Side-chain requirements of a minibinder for L-2-amino-thiazoline-4-carboxylic acid hydrolase

A binder to this site on L-2-amino-thiazoline-4-carboxylic acid hydrolase from Alphaproteobacteria must cover hydrophobic side chains that lie among charged residues and exposed loop backbone. Burying the former is favorable, but polar groups stripped of water along with them need new partners. All structures and binding effects described here are predicted by computation, and none is measured.

Target sequence: MDDFRKLLRDAMKSRAMVYEAAFDEMRKEIGDGKAREIMARTIYRRGAAIAHNFAPHAPADLAGLRDAFLKFIPDAEAQFGPEVVRCTDEVLEIRFHTCPLKEAWMEAKLPVETVETLCELAGSVDKGTFETAGFDIEVDTWKPGRSTCCHLTITPGRPAPAAAL

Starting 78-residue minibinder: SELRRRTDELARQFEAETDPERRLILAANAMIGYKADGDHIKGSEMYDAFAEAAEAVGSNPLILAHGRRIADAYLLYV

In silico complex, binder last:
Amino acid sequence: MDDFRKLLRDAMKSRAMVYEAAFDEMRKEIGDGKAREIMARTIYRRGAAIAHNFAPHAPADLAGLRDAFLKFIPDAEAQFGPEVVRCTDEVLEIRFHTCPLKEAWMEAKLPVETVETLCELAGSVDKGTFETAGFDIEVDTWKPGRSTCCHLTITPGRPAPAAAL
Amino acid sequence: SELRRRTDELARQFEAETDPERRLILAANAMIGYKADGDHIKGSEMYDAFAEAAEAVGSNPLILAHGRRIADAYLLYV
Repeated sequence: MDDFRKLLRDAMKSRAMVYEAAFDEMRKEIGDGKAREIMARTIYRRGAAIAHNFAPHAPADLAGLRDAFLKFIPDAEAQFGPEVVRCTDEVLEIRFHTCPLKEAWMEAKLPVETVETLCELAGSVDKGTFETAGFDIEVDTWKPGRSTCCHLTITPGRPAPAAAL
Repeated sequence: SELRRRTDELARQFEAETDPERRLILAANAMIGYKADGDHIKGSEMYDAFAEAAEAVGSNPLILAHGRRIADAYLLYV
């Protein structure tokens, strides 16, 4: 990876290590269940804040959403390796082949169960983004033994209320 | 907004510019402007434009200097 691309990836890894530290400190103080709940809600809220980038495609323009999402990812191929598995009027499925966040946690030699948990919590960003934009989404995050990272399955959301006359 | 108008001007200057070093700087500045404006799609497109300009410049200290600026802007506005 080129030196300047590594600077971008290192910035994402820095954020990943803040997530790990915050989760671990909260887990110690208020227990695993409450720590998970707060972290997931925090990361969801972050995703909701950027949903406006995708709202023009809601509730059903999945091809437009695909194109916008791929453009949204800086240096997408190098940083995340996104693959559009399928894109129809009914479903958009995207698979990510790498993730800087997971990479940072693996490099820190965290237990694989901890990395799985952090990936699950980080996946809340996609729920926050696409639910707030007006879509339905299922996020299937990395698990030990899996070669790929997140799999996103996005389906049309409910229609907007009818416009007033 | 004034930020958006200034940023769109930087992107227009990038399209007209032929000097690889000037294109590198214009792309970085436009990327930062779009991210600050909340247009993350155009911001990422300008990151890709920066990467293209870096290939054209070759070996140059400006690539890492501005690469740090845009990586920091990504952290700040993501």

In the starting model, the binder's third and fourth helices cover target Phe4, Leu7, Leu8, Ala11 and Met12. The third helix also meets target Ile50, Asn53 and the stretch from Lys71 to Asp75. Each round makes substitutions in the parent, the best binder so far. Residues belong to the binder unless assigned to the target.

Round 1. Asp48 to Asn with Gly58 to Ser gives far lower predicted affinity. Asn48, in helix 3, keeps the hydrogen bond to the backbone of target Asp75 and removes a close pairing of negative charges, while loop position 58 has no steady contact either way. Hydrogen bonds appear elsewhere, but Ala51 and Ile63 lose target Phe4, and Tyr47 loses target Asp75. The lost packing may outweigh the polar gains, though neither substitution can be blamed alone.

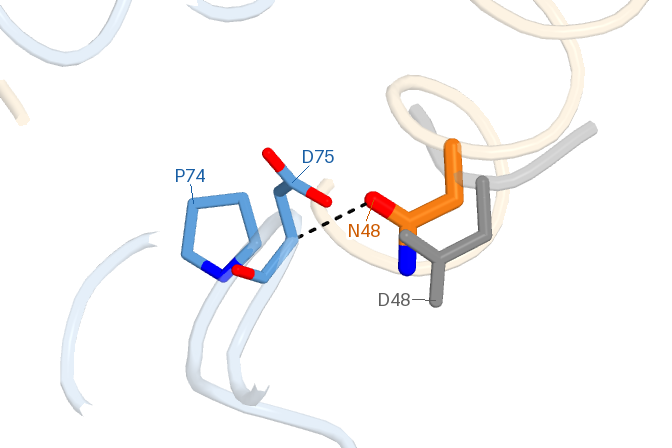
Asp48 to Asn beside target Pro74 and Asp75, with the old side chain gray, the new one orange and target residues blue. Only one of the repeated predictions is pictured each time, with dashes for its possible hydrogen bonds; the discussion ignores those that don't recur across predictions.

Round 2. Tyr47 to Phe and Phe50 to Leu, both in helix 3, lower predicted affinity. Lacking the hydroxyl, Phe47 retains target Leu8 and Pro74 but trades target Asp75 for Phe4, which Leu50 still touches. Glu55 gains a salt bridge to target Arg5, yet Ala51 and Leu64 part from target Phe4, suggesting a looser enclosure of that ring.

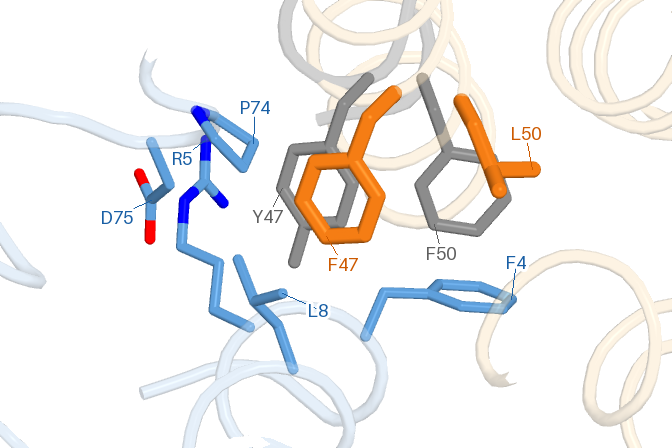
Tyr47 to Phe and Phe50 to Leu, with target Phe4, Arg5, Leu8, Pro74 and Asp75.

Round 3. With Ala54 to Gly and Ile63 to Met, predicted affinity is far lower. The original residues rest against target Phe4 from helices 3 and 4. The variant has no reliably modelled position on the target, so any explanation is tentative, but glycine removes a packing methyl group and tends to destabilize helices.

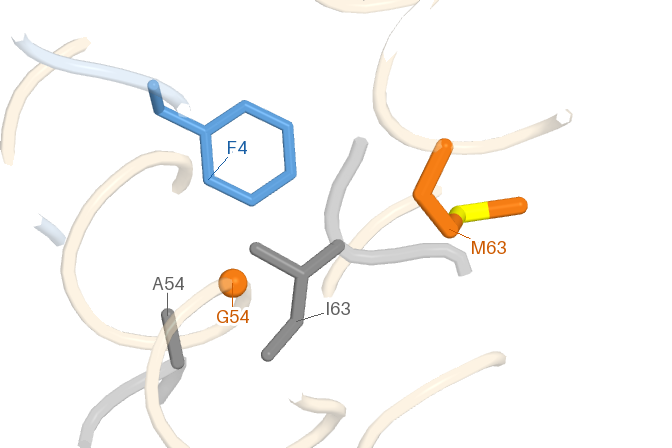
Ala54 to Gly and Ile63 to Met around target Phe4.

Round 4. Ser44 to Tyr, paired with Ile63 to Met, sharply lowers predicted affinity. Ser44, in helix 3, fits against target Phe72 and Pro74 and hydrogen bonds to the backbone of the former. No dependable complex emerges. Tyrosine may be too large here, although the methionine could also disturb packing on target Phe4.

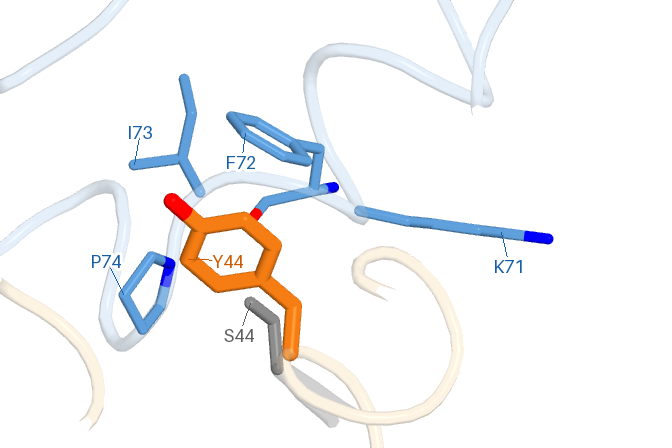
Ser44 to Tyr, overlaid on the parent's pose, with target Lys71, Phe72, Ile73 and Pro74.

Round 5. Ser44 to Trp and Gly67 to Phe leave predicted affinity much lower. Gly67, in helix 4, only grazes target Phe4 and Leu7, but sparse contact need not mean room for a ring. The binding mode becomes uncertain, plausibly because large aromatic groups replace two very small residues.

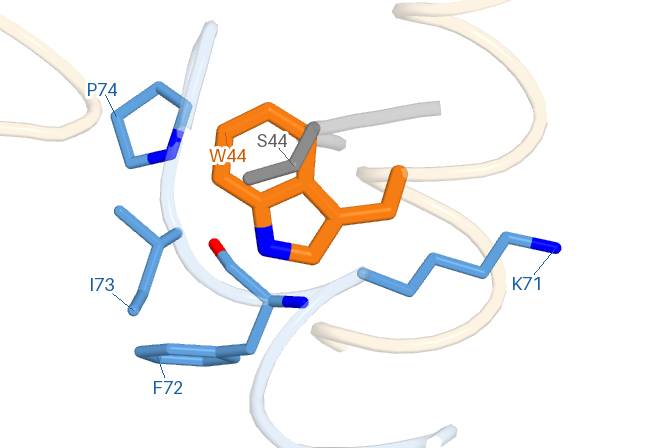
Ser44 to Trp beside target Lys71 through Pro74.

Round 6. After Glu45 to Leu and Tyr74 to Leu, predicted affinity falls steeply. In the parent, Glu45 lies against target Lys71, while Tyr74 reaches from helix 4 to target Leu8, Met12 and Pro74. The variant cannot be placed with confidence. Leucine offers neither the complementary charge of the first nor the reach of the second, and either loss could matter.

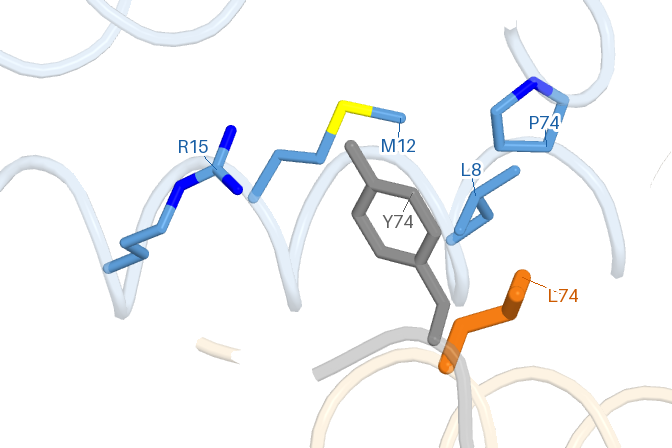
Tyr74 to Leu, with target Leu8, Met12, Arg15 and Pro74.

Round 7. Ala51 to Arg with Tyr74 to Phe yields far lower predicted affinity. A long, charged side chain replaces a methyl group touching target Phe4, and the ring facing target Leu8, Met12 and Pro74 loses its hydroxyl. Crowding by arginine is plausible, but there is no trustworthy bound structure to confirm it.

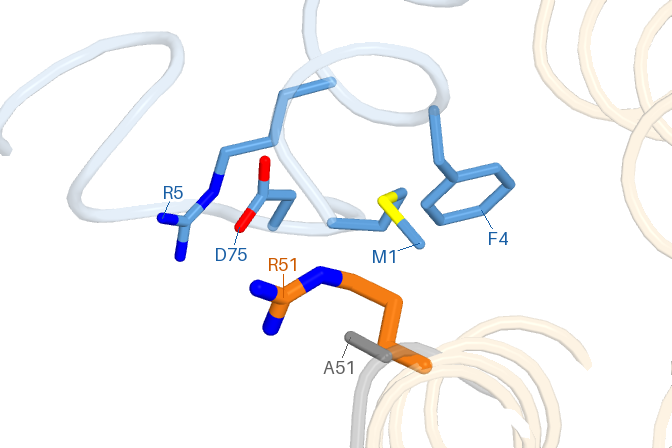
Ala51 to Arg near target Met1, Phe4, Arg5 and Asp75.

Round 8. Ala54 to Ile and Ala71 to Ile greatly reduce predicted affinity. The alanines contact target Phe4 and Leu7, respectively, and the variant finds no clear orientation. Branched side chains may hold the helices away from a surface that methyl groups let them approach.

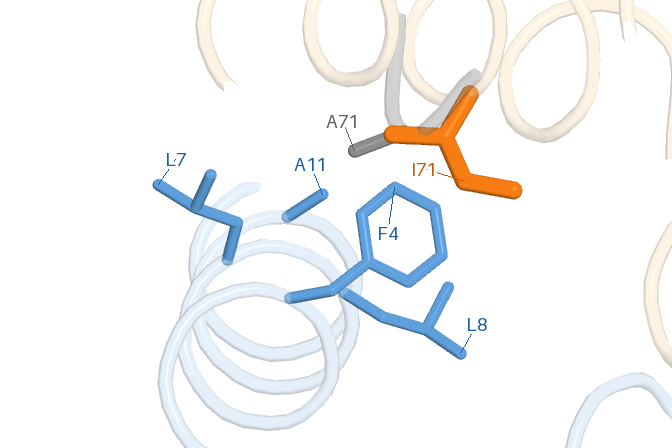
Ala71 to Ile facing target Phe4, Leu7, Leu8 and Ala11.

Round 9. Combining Ile41 to Trp with Leu75 to Tyr makes predicted affinity much lower. Ile41, early in helix 3, nestles among target Asn53, Ala68, Lys71 and Phe72, and Leu75, in helix 4, covers target Ala11. The new contacts are unresolved, but rigid rings may fit these aliphatic positions poorly.

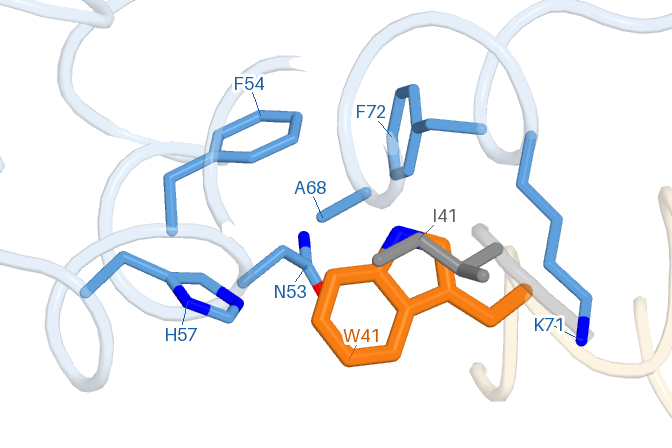
Ile41 to Trp among target Asn53, Phe54, His57, Ala68, Lys71 and Phe72.

Round 10. For Ser44 to Met and Tyr74 to Met, predicted affinity is far below the parent's. No convincing arrangement is found. Methionine cannot donate serine's hydrogen bond to the backbone of target Phe72, and it may be a poor replacement for the broad ring spanning target Leu8, Met12 and Pro74.

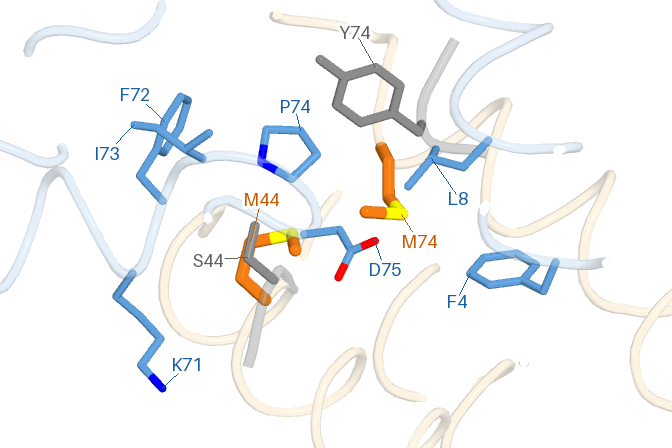
Ser44 to Met and Tyr74 to Met, with target Phe4, Leu8 and Lys71 through Asp75.

Round 11. Phe50 to Trp and Ala71 to Met bring a large drop in predicted affinity. Both enlarge residues already in contact, with target Phe4 and Leu7 respectively. Overpacking is a reasonable inference, although the variant's placement is too uncertain to show it.

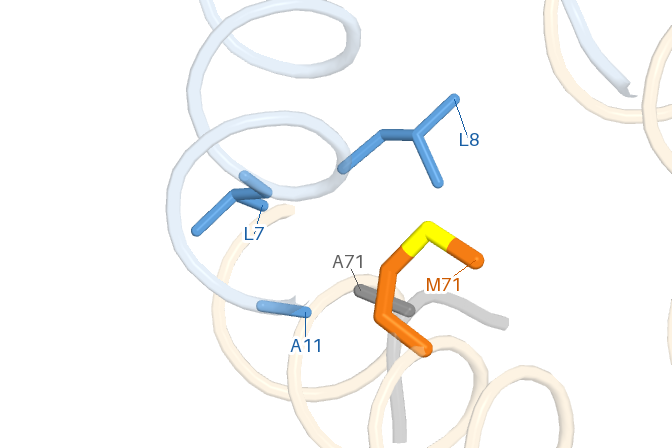
Ala71 to Met near target Leu7, Leu8 and Ala11.

Round 12. With Glu17 to Ser and Lys35 to Tyr, predicted affinity is far higher. Neither original residue has a steady target contact. Ser17, in a loop, still has none, and Tyr35, in helix 2, merely brushes target Pro74. Elsewhere, His40 gains a hydrogen bond to target Asn53, and Ser44 bonds to the backbone of target Lys71 and Ile73. The benefit may be indirect, since the substituted residues' own contacts do not explain its size. This variant becomes the parent.

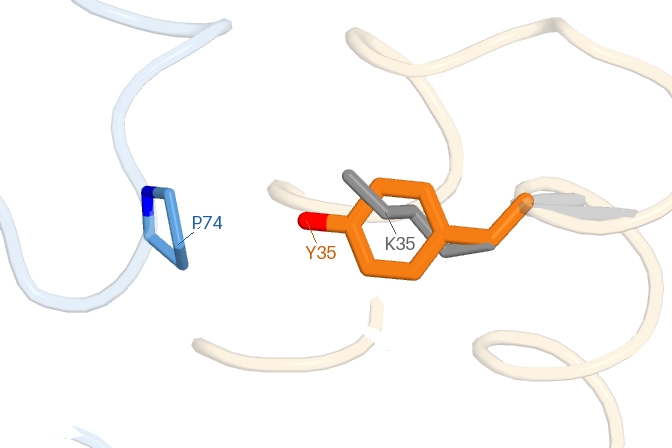
Lys35 to Tyr near target Pro74.

Round 13. Asp39 to Ser and His40 to Tyr result in lower predicted affinity. Loop position 39 stays in marginal contact with target Asn53. Tyr40 preserves packing against target Ile50, Asn53 and Phe72 and adds a hydrogen bond to target Arg46. However, the bonds from position 40 to target Asn53 disappear, as do those from Ser44 to target Lys71 and Ile73, which appears to be a poor exchange.

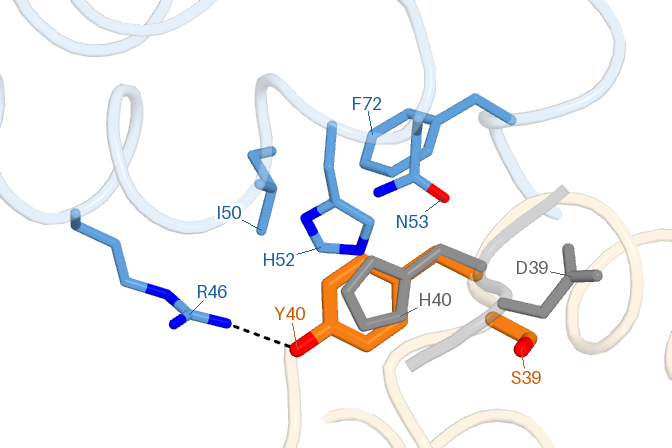
His40 to Tyr and Asp39 to Ser, with target Arg46, Ile50, His52, Asn53 and Phe72.

Round 14. Ile41 to Met together with Gly67 to Gln lowers predicted affinity severely. The bound geometry is left undefined. Flexible methionine may fill the space beside target Ala68 and Phe72 less well, or glutamine may press a polar group against target Phe4 and Leu7.

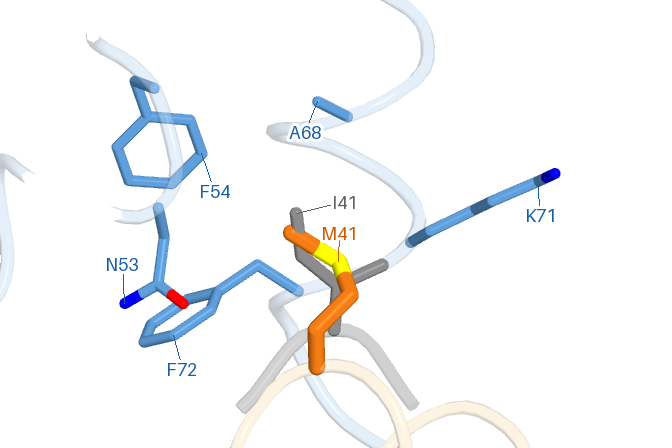
Ile41 to Met among target Asn53, Phe54, Ala68, Lys71 and Phe72.

Round 15. Ile41 to Lys and Ala54 to Val give much lower predicted affinity. Lysine would bring a positive charge near target Lys71, and valine would add bulk against target Phe4. Without a reliable model of the complex, both explanations remain conjectures.

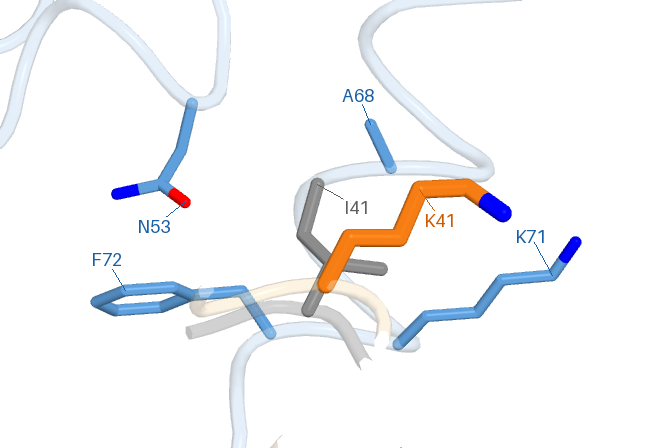
Ile41 to Lys, overlaid on the parent's pose, with target Asn53, Ala68, Lys71 and Phe72.

Round 16. Asp48 to Asn, this time with Ala56 to Asp, raises predicted affinity. Asn48 maintains the hydrogen bond to the backbone of target Asp75, position 56 in helix 3 stays out of steady contact, and Ser44 loses its bonds to target Lys71 and Ile73. A neutral amide may suit its acidic neighbor, but the same substitution accompanies a large loss in round 1, so the second substitution or the parent probably matters. Both substitutions are carried forward.

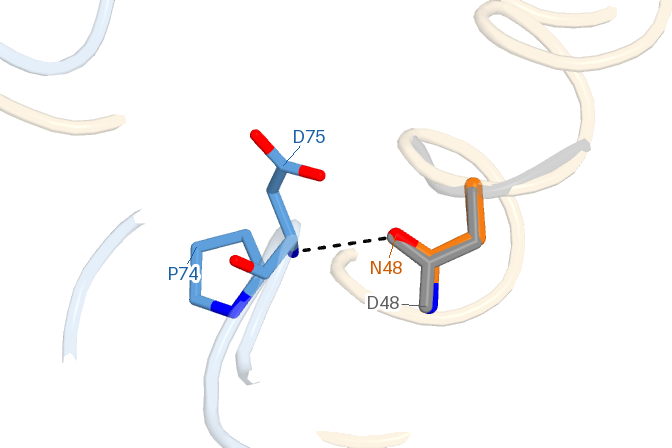
Asp48 to Asn beside target Pro74 and Asp75.

Round 17. Asn60 to Glu and Leu76 to Lys, both in helix 4, lead to higher predicted affinity. Neither original residue steadily touches the target, and nor does Lys76. Glu60 approaches target Asp3, a like-charge pairing that would ordinarily repel, so the contacts do not account for the gain. Both substitutions are retained.

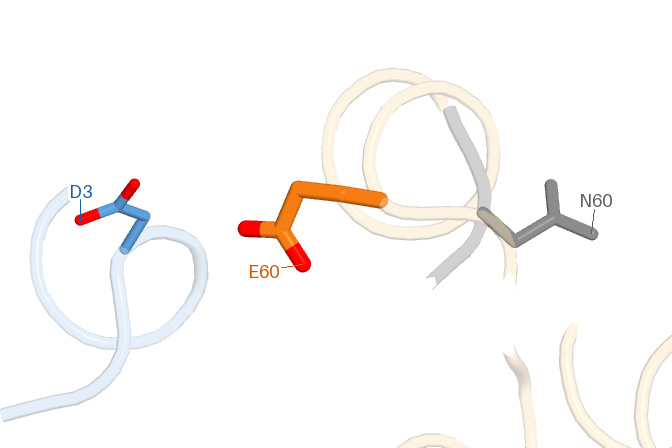
Asn60 to Glu near target Asp3.

The best design is that of round 17, with far higher predicted affinity than the start. It carries Glu17 to Ser, Lys35 to Tyr, Asp48 to Asn, Ala56 to Asp, Asn60 to Glu and Leu76 to Lys. Its confidently modelled interface includes a salt bridge from Glu45 to target Lys71 and hydrogen bonds from its C-terminal backbone to target Arg15 and Arg46.

Final sequence: SELRRRTDELARQFEASTDPERRLILAANAMIGYYADGDHIKGSEMYNAFAEAAEDVGSEPLILAHGRRIADAYLKYV

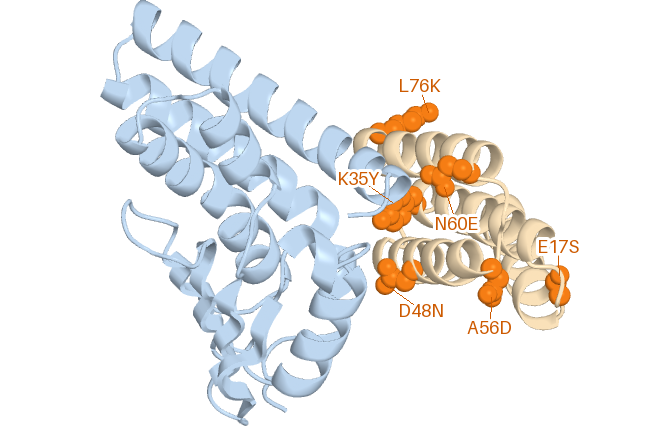
The final complex, with the target pale blue, the binder pale orange and side chains that differ from the start as orange spheres.

The predictions favor a closely fitted hydrophobic face, with Phe50, Ile63, Leu64 and the small Ala51 and Ala54 around target Phe4, Ala71 against target Leu7, and tyrosines at 47 and 74 across target Leu8 and Pro74. Near target Phe72 they favor branched, aliphatic Ile41, a small hydrogen-bonding residue at 44, and His40 bonded to target Asn53. Position 48 supplies a polar partner for the backbone of target Asp75. Because substitutions come in pairs, these individual preferences remain inferences.

The predictions argue against adding bulk at 44, 51, 54, 67 or 71, placing charge in the hydrophobic contacts, or giving up packing around target Phe4 for extra polar bonds. They favor keeping the central side chains intact and varying the rim and the positions outside the interface.